# Design review: an antibody Fv against MJ0206

The target was the uncharacterized protein MJ0206 from Methanocaldococcus jannaschii: MEFIIKAKGHKNVSATHKTTLEITKEDYLTPTGHCIIGIDADKSMTDFSEEFKEKLRNAKKIIVEIEVEGIKDTIIGEGHKDLILNHPTDMVIRKSNYICPRTLMINANKSAKDINREIVKKLKEGKELIFKIIV

The starting binder was this antibody Fv: VH: QVQLVQSGAEVKKPGASVKVSCKGSGYNFDDYNIHWVRQAPGQRLEWIGEIFPHDSDTKYNQKFKGRVTLTVDISASTAYMELSSLRSEDTAVYYCARFFYPEEEDSEDIWGQGTLVTVSS VL: DVVMTQSPLSLPVTPGEPASISCRSSQSLLDRYGTSDLNWYLQKPGQSPQLLIYGGSSRYSGVPDRFSGSGSGTDFTLKISRVEAEDVGVYYCMQGNYLPFTFGQGTKVEIK

Predicted starting complex, target first:
């Protein structure tokens, strides 16, 4: 089962955060937003069906594929029964096991710092980001 | 402890270049941006730019674009700022720094000791 | 560039008395969450700058509670409730909302 979100880069994307990675429906990014790789997302976790939320909560493995202009990167993490999955604008991939309304998945193998830096360069040019969640 | 230690004072003639070094210790150098800030005598602090050592990504104050180059040597845990086509108004103390970001665990406000660059004819 | 304007530029104080420094930005420093990347630094004589206040009002680790920051948007204030001799130096505000990051002119605090 998969869910696709389209977002945009921004000149202030840095992708330097060591433990998280985020996309948001918000339309701005300041230089200190070190975890945010995409803004103006077309969907949020409020657009997940109840079936999709349940699959995420029960998933031993959640795969996120990000793509910018044909360059891909893959992030792997876990679901958890306590995932809330209802934040109206933000979703956060966490290397930790911390859960809050923004948390999409935990124990991830990559944060913003760890993604392919050619993707980051294109995101700084404002290119389109495809964010695919696979469970 | 986390430290940034800079190279010594420099005296240069107009038109020359200067390269200031900034050695980080006590932390994973790859993980944190290095900022460069200068202060001319009696003047305010002025941000020059920043570099992320992980991928050498840079951001420059447009005032200095074309004259400043920021680089890193990760194996030496050292950042460099090179400023070319020096003018007398480039006389300043040059600092490297890590800025504090409250959203980042282990983030600290750390400044190098400063490097005086004097440009005189 | 965002212009940061401090007032006063020189502030002679008597030890034990309060001090107040104003910083105004040429643009609003609010993000969507109502926070400002507005920092206050102290540069003591012969030293590098050191962070006192971040986010407009939060004290950095190890900073005494006599220092407090307030304000939002375009107008910010640093207060020292009781000035001590070690508080002498130049105080700078800095904004981190927009590139390039910019500093105020500085406020020189000295014992009169």
């Amino acid at each position: 089962m998969e869910f696709i979100i389209k977002a945009k880069g921004h000149k202030n994307v840095s992708a330097t955060h060591k433990t998280t990675l985020e996309i948001t429906k918000e339309d701005y990014l300041t230089p200190t937003g070190h975890c945010i790789i995409g803004i103006d997302a077309d969907k949020s976790m409020t657009d997940f069906s109840e079936e999709f939320k349940e699959k995420l909560r029960n998933a031993k493995k959640i795969i996120v594929e990000i793509e910018v202009e044909g360059i891909k990167d893959t992030i792997i993490g876990e679901g958890h029964k306590d995932l809330i999955l209802n934040h109206p604008t933000d979703m956060v991939i966490r290397k930790s096991n911390y859960i809050c309304p923004r948390t999409l998945m935990i124990n991830a193998n990559k944060s913003a710092k760890d993604i392919n830096r050619e993707i980051v360069k294109k995101l700084k040019e404002g290119k389109e980001l495809i964010f695919k969640i696979i469970v | 402890q986390v430290q940034l230690v800079q190279s010594g004072a420099e005296v240069k003639k107009p038109g020359a270049s200067v390269k200031v070094s900034c050695k980080g210790s006590g932390y994973n150098f790859d993980d944190y941006n290095i900022h460069w800030v200068r202060q001319a005598p009696g003047q305010r602090l002025e941000w020059i730019g920043e570099i992320f050592p992980h991928d050498s990504d840079t951001k420059y104050n447009q005032k200095f674009k074309g004259r400043v180059t920021l680089t890193v040597d990760i194996s030496a845990s050292t950042a460099y700022m090179e400023l070319s086509s020096l003018r007398s108004e480039d006389t300043a103390v040059y600092y490297c720094a890590r800025f504090f970001y409250p959203e980042e665990e282990d983030s600290e406000d750390i400044w190098g000791q400063g490097t005086l660059v004097t440009v005189s004819s | 560039d965002v212009v940061m304007t401090q007032s006063p530029l020189s502030l002679p104080v008597t030890p034990g008395e309060p001090a107040s420094i104003s910083c105004r930005s040429s643009q609003s420093l609010l993000d969507r969450y109502g926070t400002s990347d507005l920092n206050w630094y102290l540069q003591k004589p012969g030293q590098s700058p050191q962070l006192l206040i971040y986010g407009g009002s939060s004290r950095y680790s190890g900073v005494p509670d006599r220092f407090s920051g307030s304000g939002s948007g375009t107008d910010f204030t640093l207060k020292i409730s009781r000035v001590e001799a070690e508080d002498v130096g130049v105080y700078y505000c800095m904004q981190g909302n927009y590139l390039p990051f910019t500093f105020g002119q500085g406020t020189k605090v000295e014992i009169k």

Nothing was measured at the bench; all structures and effects on binding were computed predictions. Binder residues carry HC (heavy chain) or LC (light chain), and residues without a prefix belong to the target. Numbering is sequential along each chain, not by an antibody scheme.

The site consisted mostly of loops, with helical residues K113, R117 and K124 supplying positive charge. HC D30 and HC D31 formed salt bridges with K113, HC D55 with R117, and HC D57 with K124. CDR-H3 met the loop residues H17, T32 and H34. On the light-chain side, CDR-L1 reached E26, Y28, T32 and D90, while CDR-L3 rested against P31. Each variant was built on and compared with the incumbent, the best design up to that point.

## 1. HC Y101Q

HC Y101, in CDR-H3, lay against T32 and H34 before its mutation to glutamine. The variant was predicted to engage the target less strongly than the incumbent did, and was dropped. Glutamine stayed against H34 and hydrogen-bonded to it, but no longer reached T32. A broad aromatic ring probably covered this surface better than a narrow amide could.

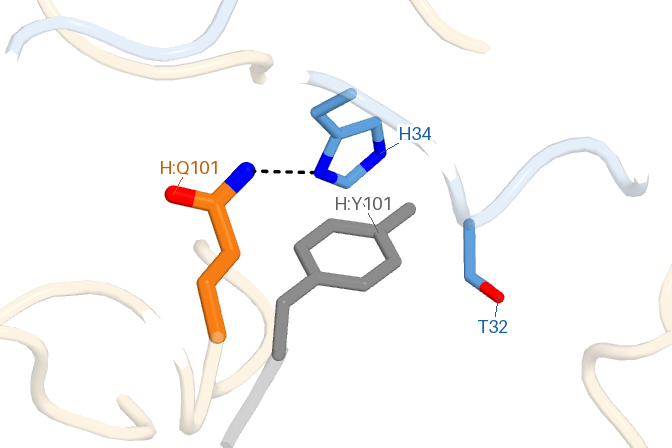
HC Y101Q beside T32 and H34, with the old side chain gray, the new one orange and target residues blue. Dashes in these pictures mark polar contacts in a single prediction; the text goes by what most predictions agree on, which may be fewer bonds.

## 2. LC R32V

Valine replaced LC R32, a CDR-L1 residue that contacted E26 and Y28 and hydrogen-bonded to Y28 through its own backbone. Taken on its own, the mutation appeared to disfavor predicted binding and was not kept. Valine touched Y28, L29, G33 and I36 but lost E26 and the hydrogen bond. In this background, the added nonpolar contact apparently did not repay those losses.

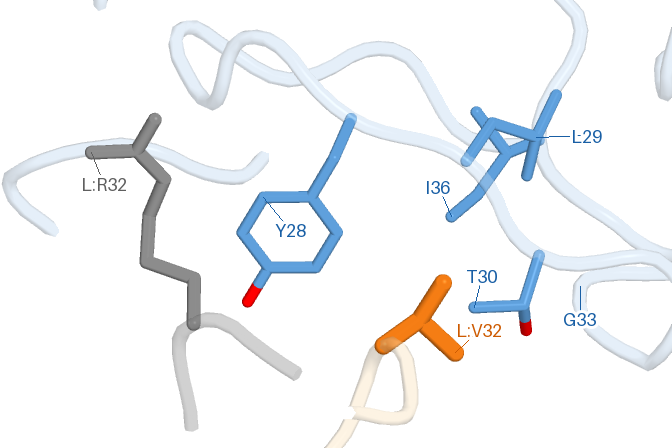
LC R32V near Y28, L29, T30, G33 and I36, with the old binder laid onto the new pose.

## 3. HC T58P and HC E104W

Proline replaced HC T58, which only grazed K124, and tryptophan replaced HC E104, which lay against H17 and hydrogen-bonded to H34. Predicted affinity was roughly maintained, so the incumbent stayed. Proline made no lasting contact, while tryptophan spread over T16, H17, K18 and H34 and kept the hydrogen bond. K113 lost its bonds to HC D30 and HC H54, so gains and losses may have cancelled.

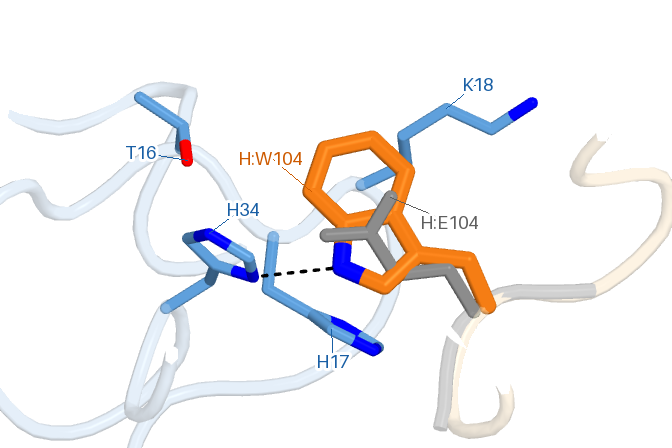
HC E104W with T16, H17, K18 and H34.

## 4. HC E104W

This variant changed only HC E104, the CDR-H3 partner of H17 and H34. The mutation was computed to be about affinity-neutral and was not adopted here. The indole covered T16, H17 and H34 and preserved the hydrogen bond to H34. The position seemed to need no negative charge, though extra bulk alone brought no clear benefit.

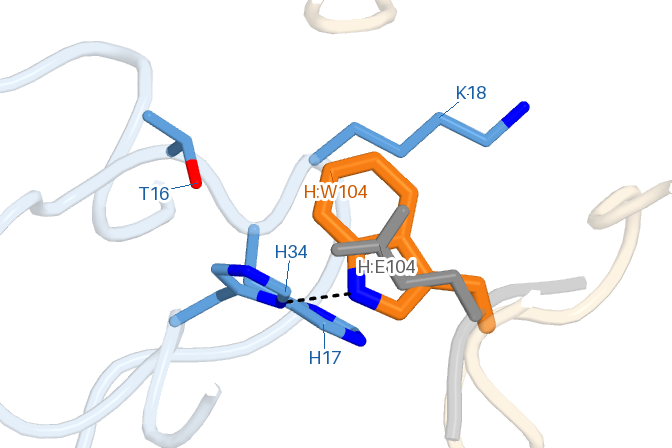
The single mutation HC E104W among T16, H17, K18 and H34.

## 5. HC N33F, HC E104W and LC R32H

These mutations replaced HC N33, at the fringe of T16 and H34; HC E104, beside H17 and H34; and LC R32, against E26 and Y28. With all three, predicted affinity stayed about where it was, and the incumbent stood.

HC F33 settled on T16, and HC W104 hydrogen-bonded to H17. LC H32 bonded to E22 and D90 while touching T24, E26 and I36. However, T32 lost its contact with HC Y101 and its hydrogen bond to LC D37, which may have offset the gains.

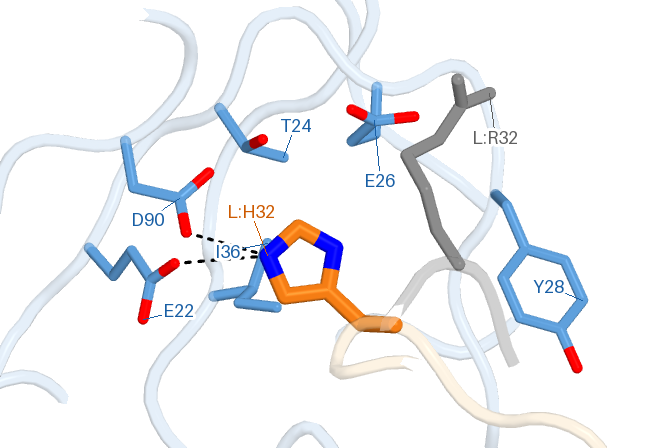
LC R32H near E22, T24, E26, Y28, I36 and D90, with the old binder superposed on the new pose.

## 6. HC D31G

HC D31, in CDR-H1, leaned on K18 and formed a salt bridge with K113; glycine removed its side chain. This form was predicted to grip the target far less tightly and was rejected. The complex could not be modelled reliably, so there were no new contacts to read. Losing an acid between lysines, or loosening the loop, could plausibly explain the drop.

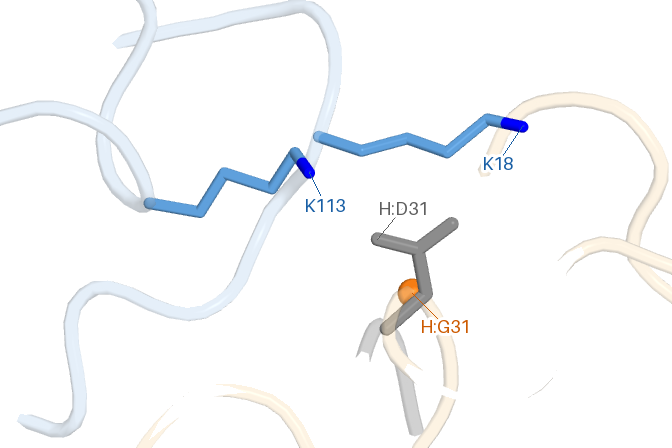
HC D31G with K18 and K113.

## 7. HC D55W

Tryptophan replaced HC D55, the CDR-H2 acid paired with R117. In the prediction, this variant engaged the target less strongly than the incumbent, which was retained. The indole lay along R117 and hydrogen-bonded to the K113 backbone, but HC D30 and HC H54 lost their bonds to K113, and HC D57 switched from K124 to R117. The large ring probably disturbed the surrounding polar network.

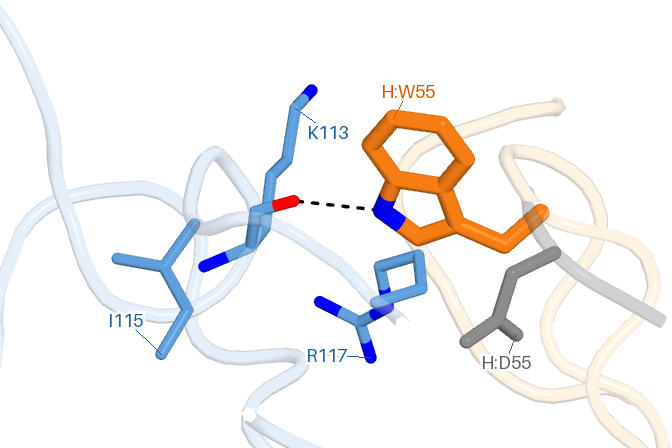
HC D55W with K113, I115 and R117.

## 8. HC E104W, LC R32H and LC G96L

The mutations of HC E104, beside H17 and H34, and LC R32, against E26 and Y28, were joined by leucine at LC G96, a CDR-L3 residue that skimmed P31 and T32. Taken together, they appeared to favor predicted binding by a large margin, and the variant became the incumbent.

HC W104 covered T16, H17 and H34, bonding to H34. LC H32 hydrogen-bonded to E26 and the Y28 backbone and rested against Y28 and I36. HC D31 gained a salt bridge with K18. LC L96 still made only marginal contact, although replacing a flexible glycine may have steadied its loop. The contrast with variant 5 hinted at such a role, but LC G96L was never isolated, so the gain belonged to the combination.

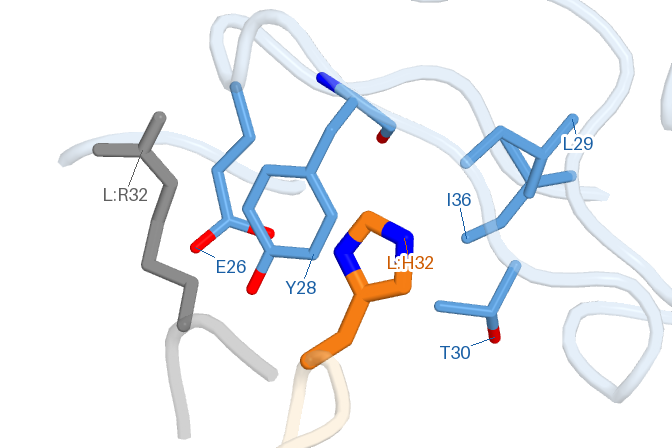
LC R32H near E26, Y28, L29, T30 and I36, with the old binder overlaid on the new pose.

## 9. HC D55Y

HC D55, still paired with R117, became tyrosine. Predicted affinity was about maintained, and aspartate stayed. Like tryptophan, tyrosine lay along R117 and took over the K113 backbone bond from HC H54, while HC D30 lost its salt bridge. This time HC D57 kept K124. That difference, the smaller ring or the new background might explain the milder result.

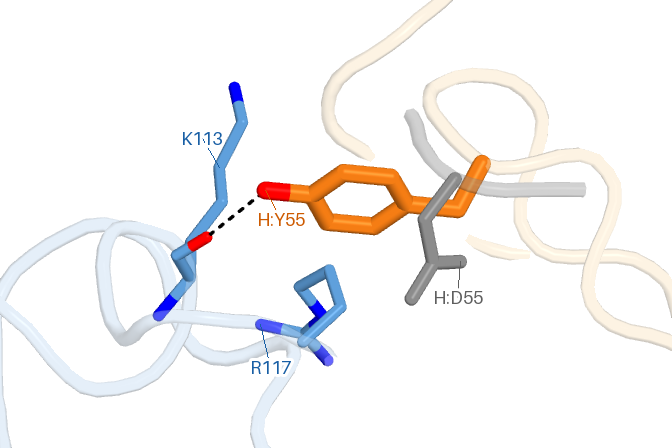
HC D55Y with K113 and R117.

## 10. LC Y98Q

Glutamine replaced LC Y98, which only brushed P31 from CDR-L3. The mutation was predicted to be essentially affinity-neutral and was not taken up here. Glutamine was equally peripheral, suggesting that the ring contributed little to the interface.

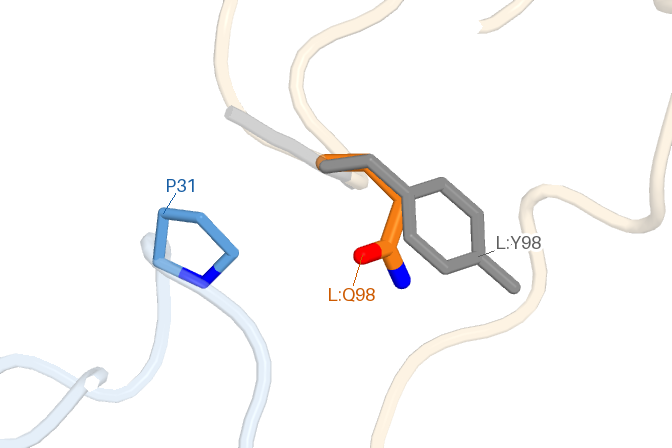
LC Y98Q beside P31.

## 11. LC L99A

LC L99, which rested on P31, was shortened to alanine. With this mutation, computed affinity stayed near where it was, leaving the incumbent in place. Alanine scarcely reached P31, while LC N97 gained contact with T30. The leucine contact seemed either modest in value or offset by adjustments elsewhere.

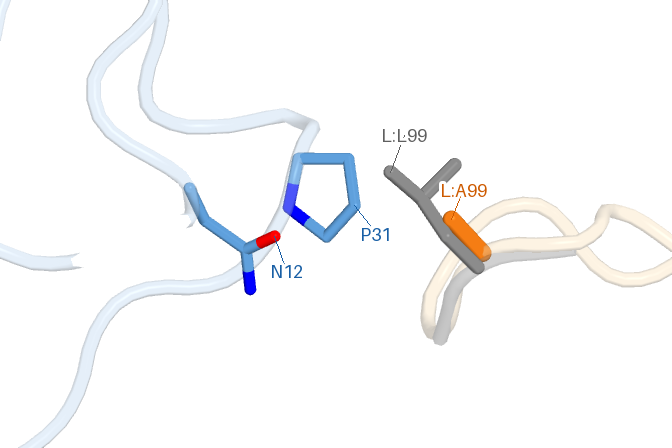
LC L99A with N12 and P31.

## 12. HC D30Y, HC F52S and LC Y33R

Before mutation, HC D30 paired with K113, HC F52 lay against T16 and K113, and LC Y33 lightly touched E22, C35, I36 and R102. The triple mutant was predicted to hold the target far less tightly and was discarded.

HC Y30 touched K113 without a salt bridge, and HC S52 kept only a trace of contact with T16. LC R33 paired with E22 but sat close to the positive R102. Lost charge pairing, lost aromatic surface and repulsion were all plausible causes that this variant could not separate.

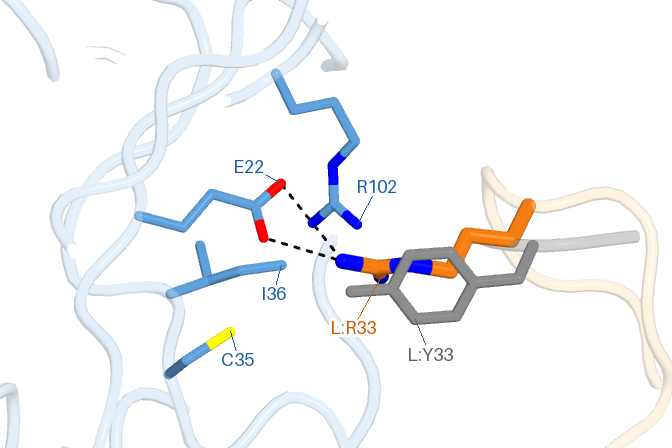
LC Y33R with E22, C35, I36 and R102.

## 13. HC Y32E, HC H54D and HC K59S

Acids replaced HC Y32, hydrogen-bonded to K18, and HC H54, which lay against K113 and R117 and bonded to the K113 backbone. Serine replaced HC K59, at the edge of N12 and S14. The variant was predicted to engage the target far less strongly than the incumbent and was dropped.

HC E32 formed a salt bridge with K18, but HC D54 and HC S59 held no stable contact. The bridges from HC D30 to K113 and HC D31 to K18 also disappeared. Removing the histidine ring and crowding already acidic loops with more charge may both have contributed.

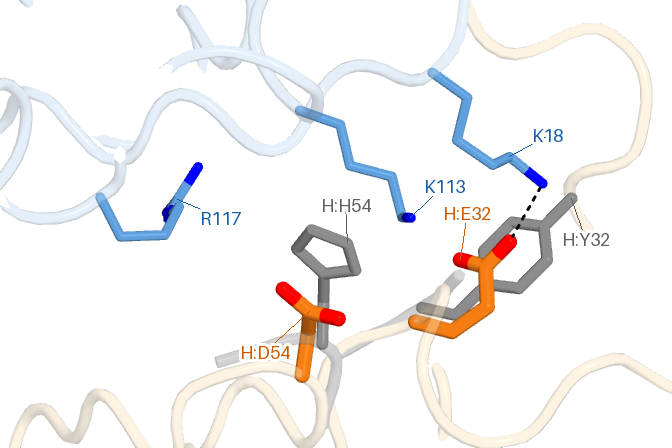
HC H54D and HC Y32E with K18, K113 and R117.

## 14. HC K59L and LC H32V

Leucine replaced HC K59, near N12 and S14, and valine replaced LC H32, which bonded to E26 and the Y28 backbone and touched I36. Taken together, they appeared about neutral for predicted binding, and neither was kept. HC L59 merely grazed K124, as LC V32 did Y28. New hydrogen bonds from LC Y33 to D90 and R102 may have compensated. Compared with variant 2, the cost of valine seemed to depend on context.

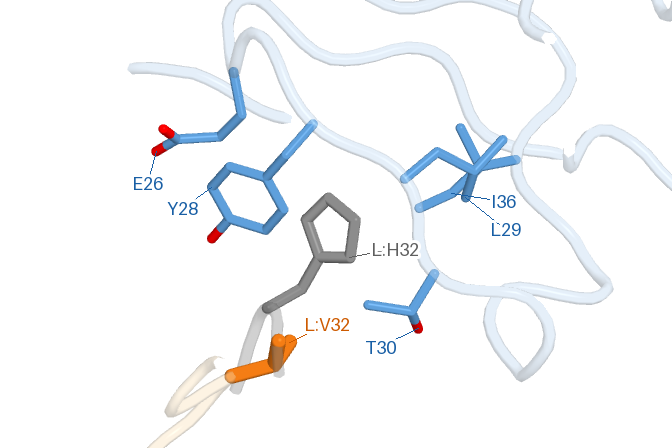
LC H32V with E26, Y28, L29, T30 and I36.

## 15. HC H54G and LC H32R

HC H54, against K113 and R117, became glycine, while LC H32, beside E26, Y28 and I36, reverted to arginine. Predicted affinity worsened greatly, and the pair was rejected.

HC G54 made no sustained contact, and HC D30 lost its bridge to K113. LC R32 formed salt bridges with E22, E26 and D90 but approached the like-charged R102. As in variant 13, a large loss accompanied removal of the HC H54 ring, although neither variant isolated that change.

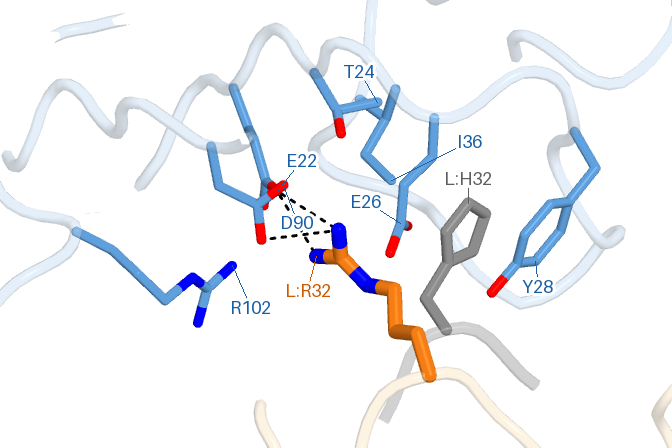
LC H32R with E22, T24, E26, Y28, I36, D90 and R102.

## 16. LC D37T

Threonine replaced LC D37, a CDR-L1 residue that touched and hydrogen-bonded to T32. The mutation was modelled as roughly affinity-neutral, and aspartate remained. Threonine hardly reached T32, while LC D31 gained a hydrogen bond to Y28. The bond to T32 therefore looked dispensable, or at least replaceable.

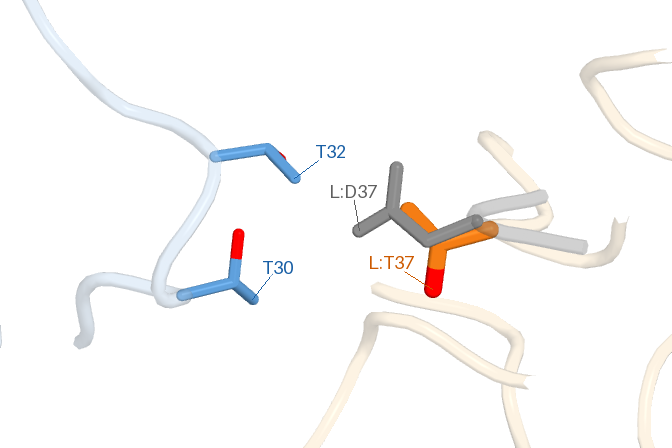
LC D37T with T30 and T32.

## 17. HC N33F

HC N33, in CDR-H1, had only glancing contact with T16 before becoming phenylalanine. With this mutation, predicted affinity rose slightly, and the variant became the incumbent. The ring lay against T16 and H34, and HC K59 gained a hydrogen bond to the K11 backbone. Phenylalanine probably filled space on the patch also covered by HC W104.

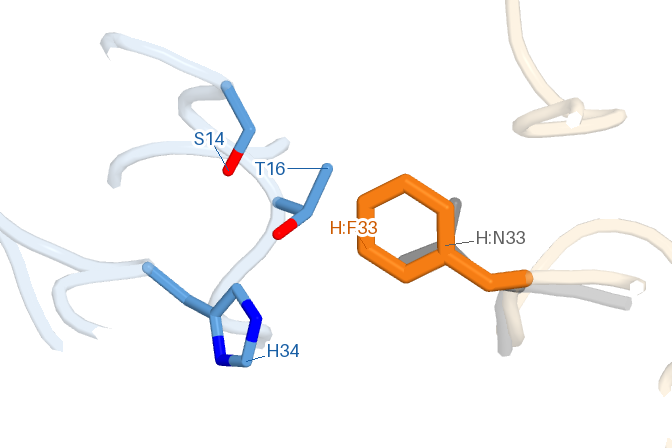
HC N33F with S14, T16 and H34.

## 18. HC H54F and LC Y98Q

Phenylalanine replaced HC H54, which contacted K113 and R117, and glutamine replaced LC Y98 at the margin of P31. This form was predicted to grip the target slightly more tightly, and both mutations were carried forward.

HC F54 gave up the hydrogen bond to the K113 backbone but remained against both basic residues, whose long side chains can suit an aromatic face. LC Q98 stayed peripheral. Its neutral result in variant 10 made phenylalanine the likelier contributor, though that mutation was not tried alone.

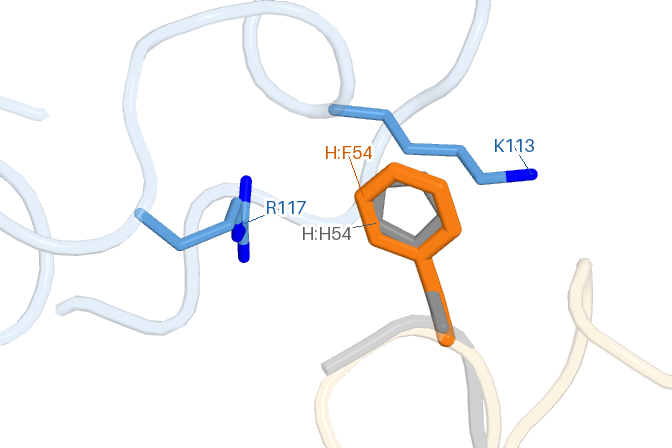
HC H54F with K113 and R117.

## 19. LC L99Y

LC L99, resting on P31, was enlarged to tyrosine. The variant was predicted to engage the target slightly more strongly than the incumbent and replaced it. Tyrosine kept P31 and extended to N12, while LC L96 settled against T32. Since alanine had changed little, the benefit probably came from reaching new surface.

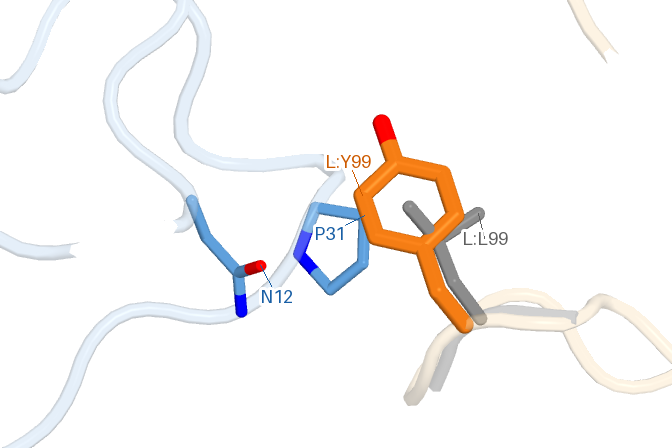
LC L99Y with N12 and P31.

## The resulting design

Variant 19 was the best overall: VH: QVQLVQSGAEVKKPGASVKVSCKGSGYNFDDYFIHWVRQAPGQRLEWIGEIFPFDSDTKYNQKFKGRVTLTVDISASTAYMELSSLRSEDTAVYYCARFFYPEWEDSEDIWGQGTLVTVSS VL: DVVMTQSPLSLPVTPGEPASISCRSSQSLLDHYGTSDLNWYLQKPGQSPQLLIYGGSSRYSGVPDRFSGSGSGTDFTLKISRVEAEDVGVYYCMQLNQYPFTFGQGTKVEIK

It carried HC N33F, HC H54F, HC E104W, LC R32H, LC G96L, LC Y98Q and LC L99Y. Its predicted binding was far better than that of the start, and its interface was modelled with confidence.

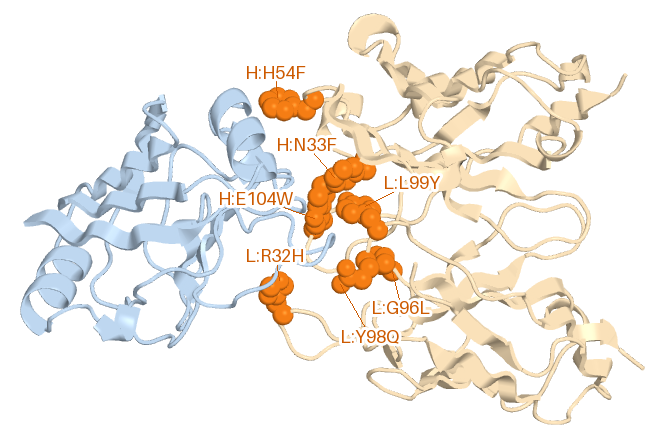
The final complex, with the target pale blue, the binder pale orange and side chains that differ from the start as orange spheres.

## What the target wanted

Around K18, K113, R117 and K124, the predictions favored a mixture of acids and rings. HC D31 had the clearest individual support, with HC D30, HC D55 and HC D57 completing the charge pairing and HC F52 and HC F54 supplying aromatic surface. Over T16, H17, T32 and H34, they favored the rings of HC F33 and HC Y101, alongside HC W104, which was neutral alone.

On the light chain, they favored polar LC H32 near E26 and Y28 and nonpolar LC L96 near T32, as a set with HC W104. LC Y99 added a small predicted gain while spanning N12 and P31. LC positions 37 and 98 tolerated the substitutions tried.

The predictions argued against glycine at HC 31, glutamine at HC 101 and, in the starting background, tryptophan at HC 55 or valine at LC 32. On the less certain evidence of combined mutations, they also disfavored removing the rings at HC 52 or HC 54, crowding more acids into CDR-H1 and CDR-H2, and placing arginine close to R102, even where it gained salt bridges.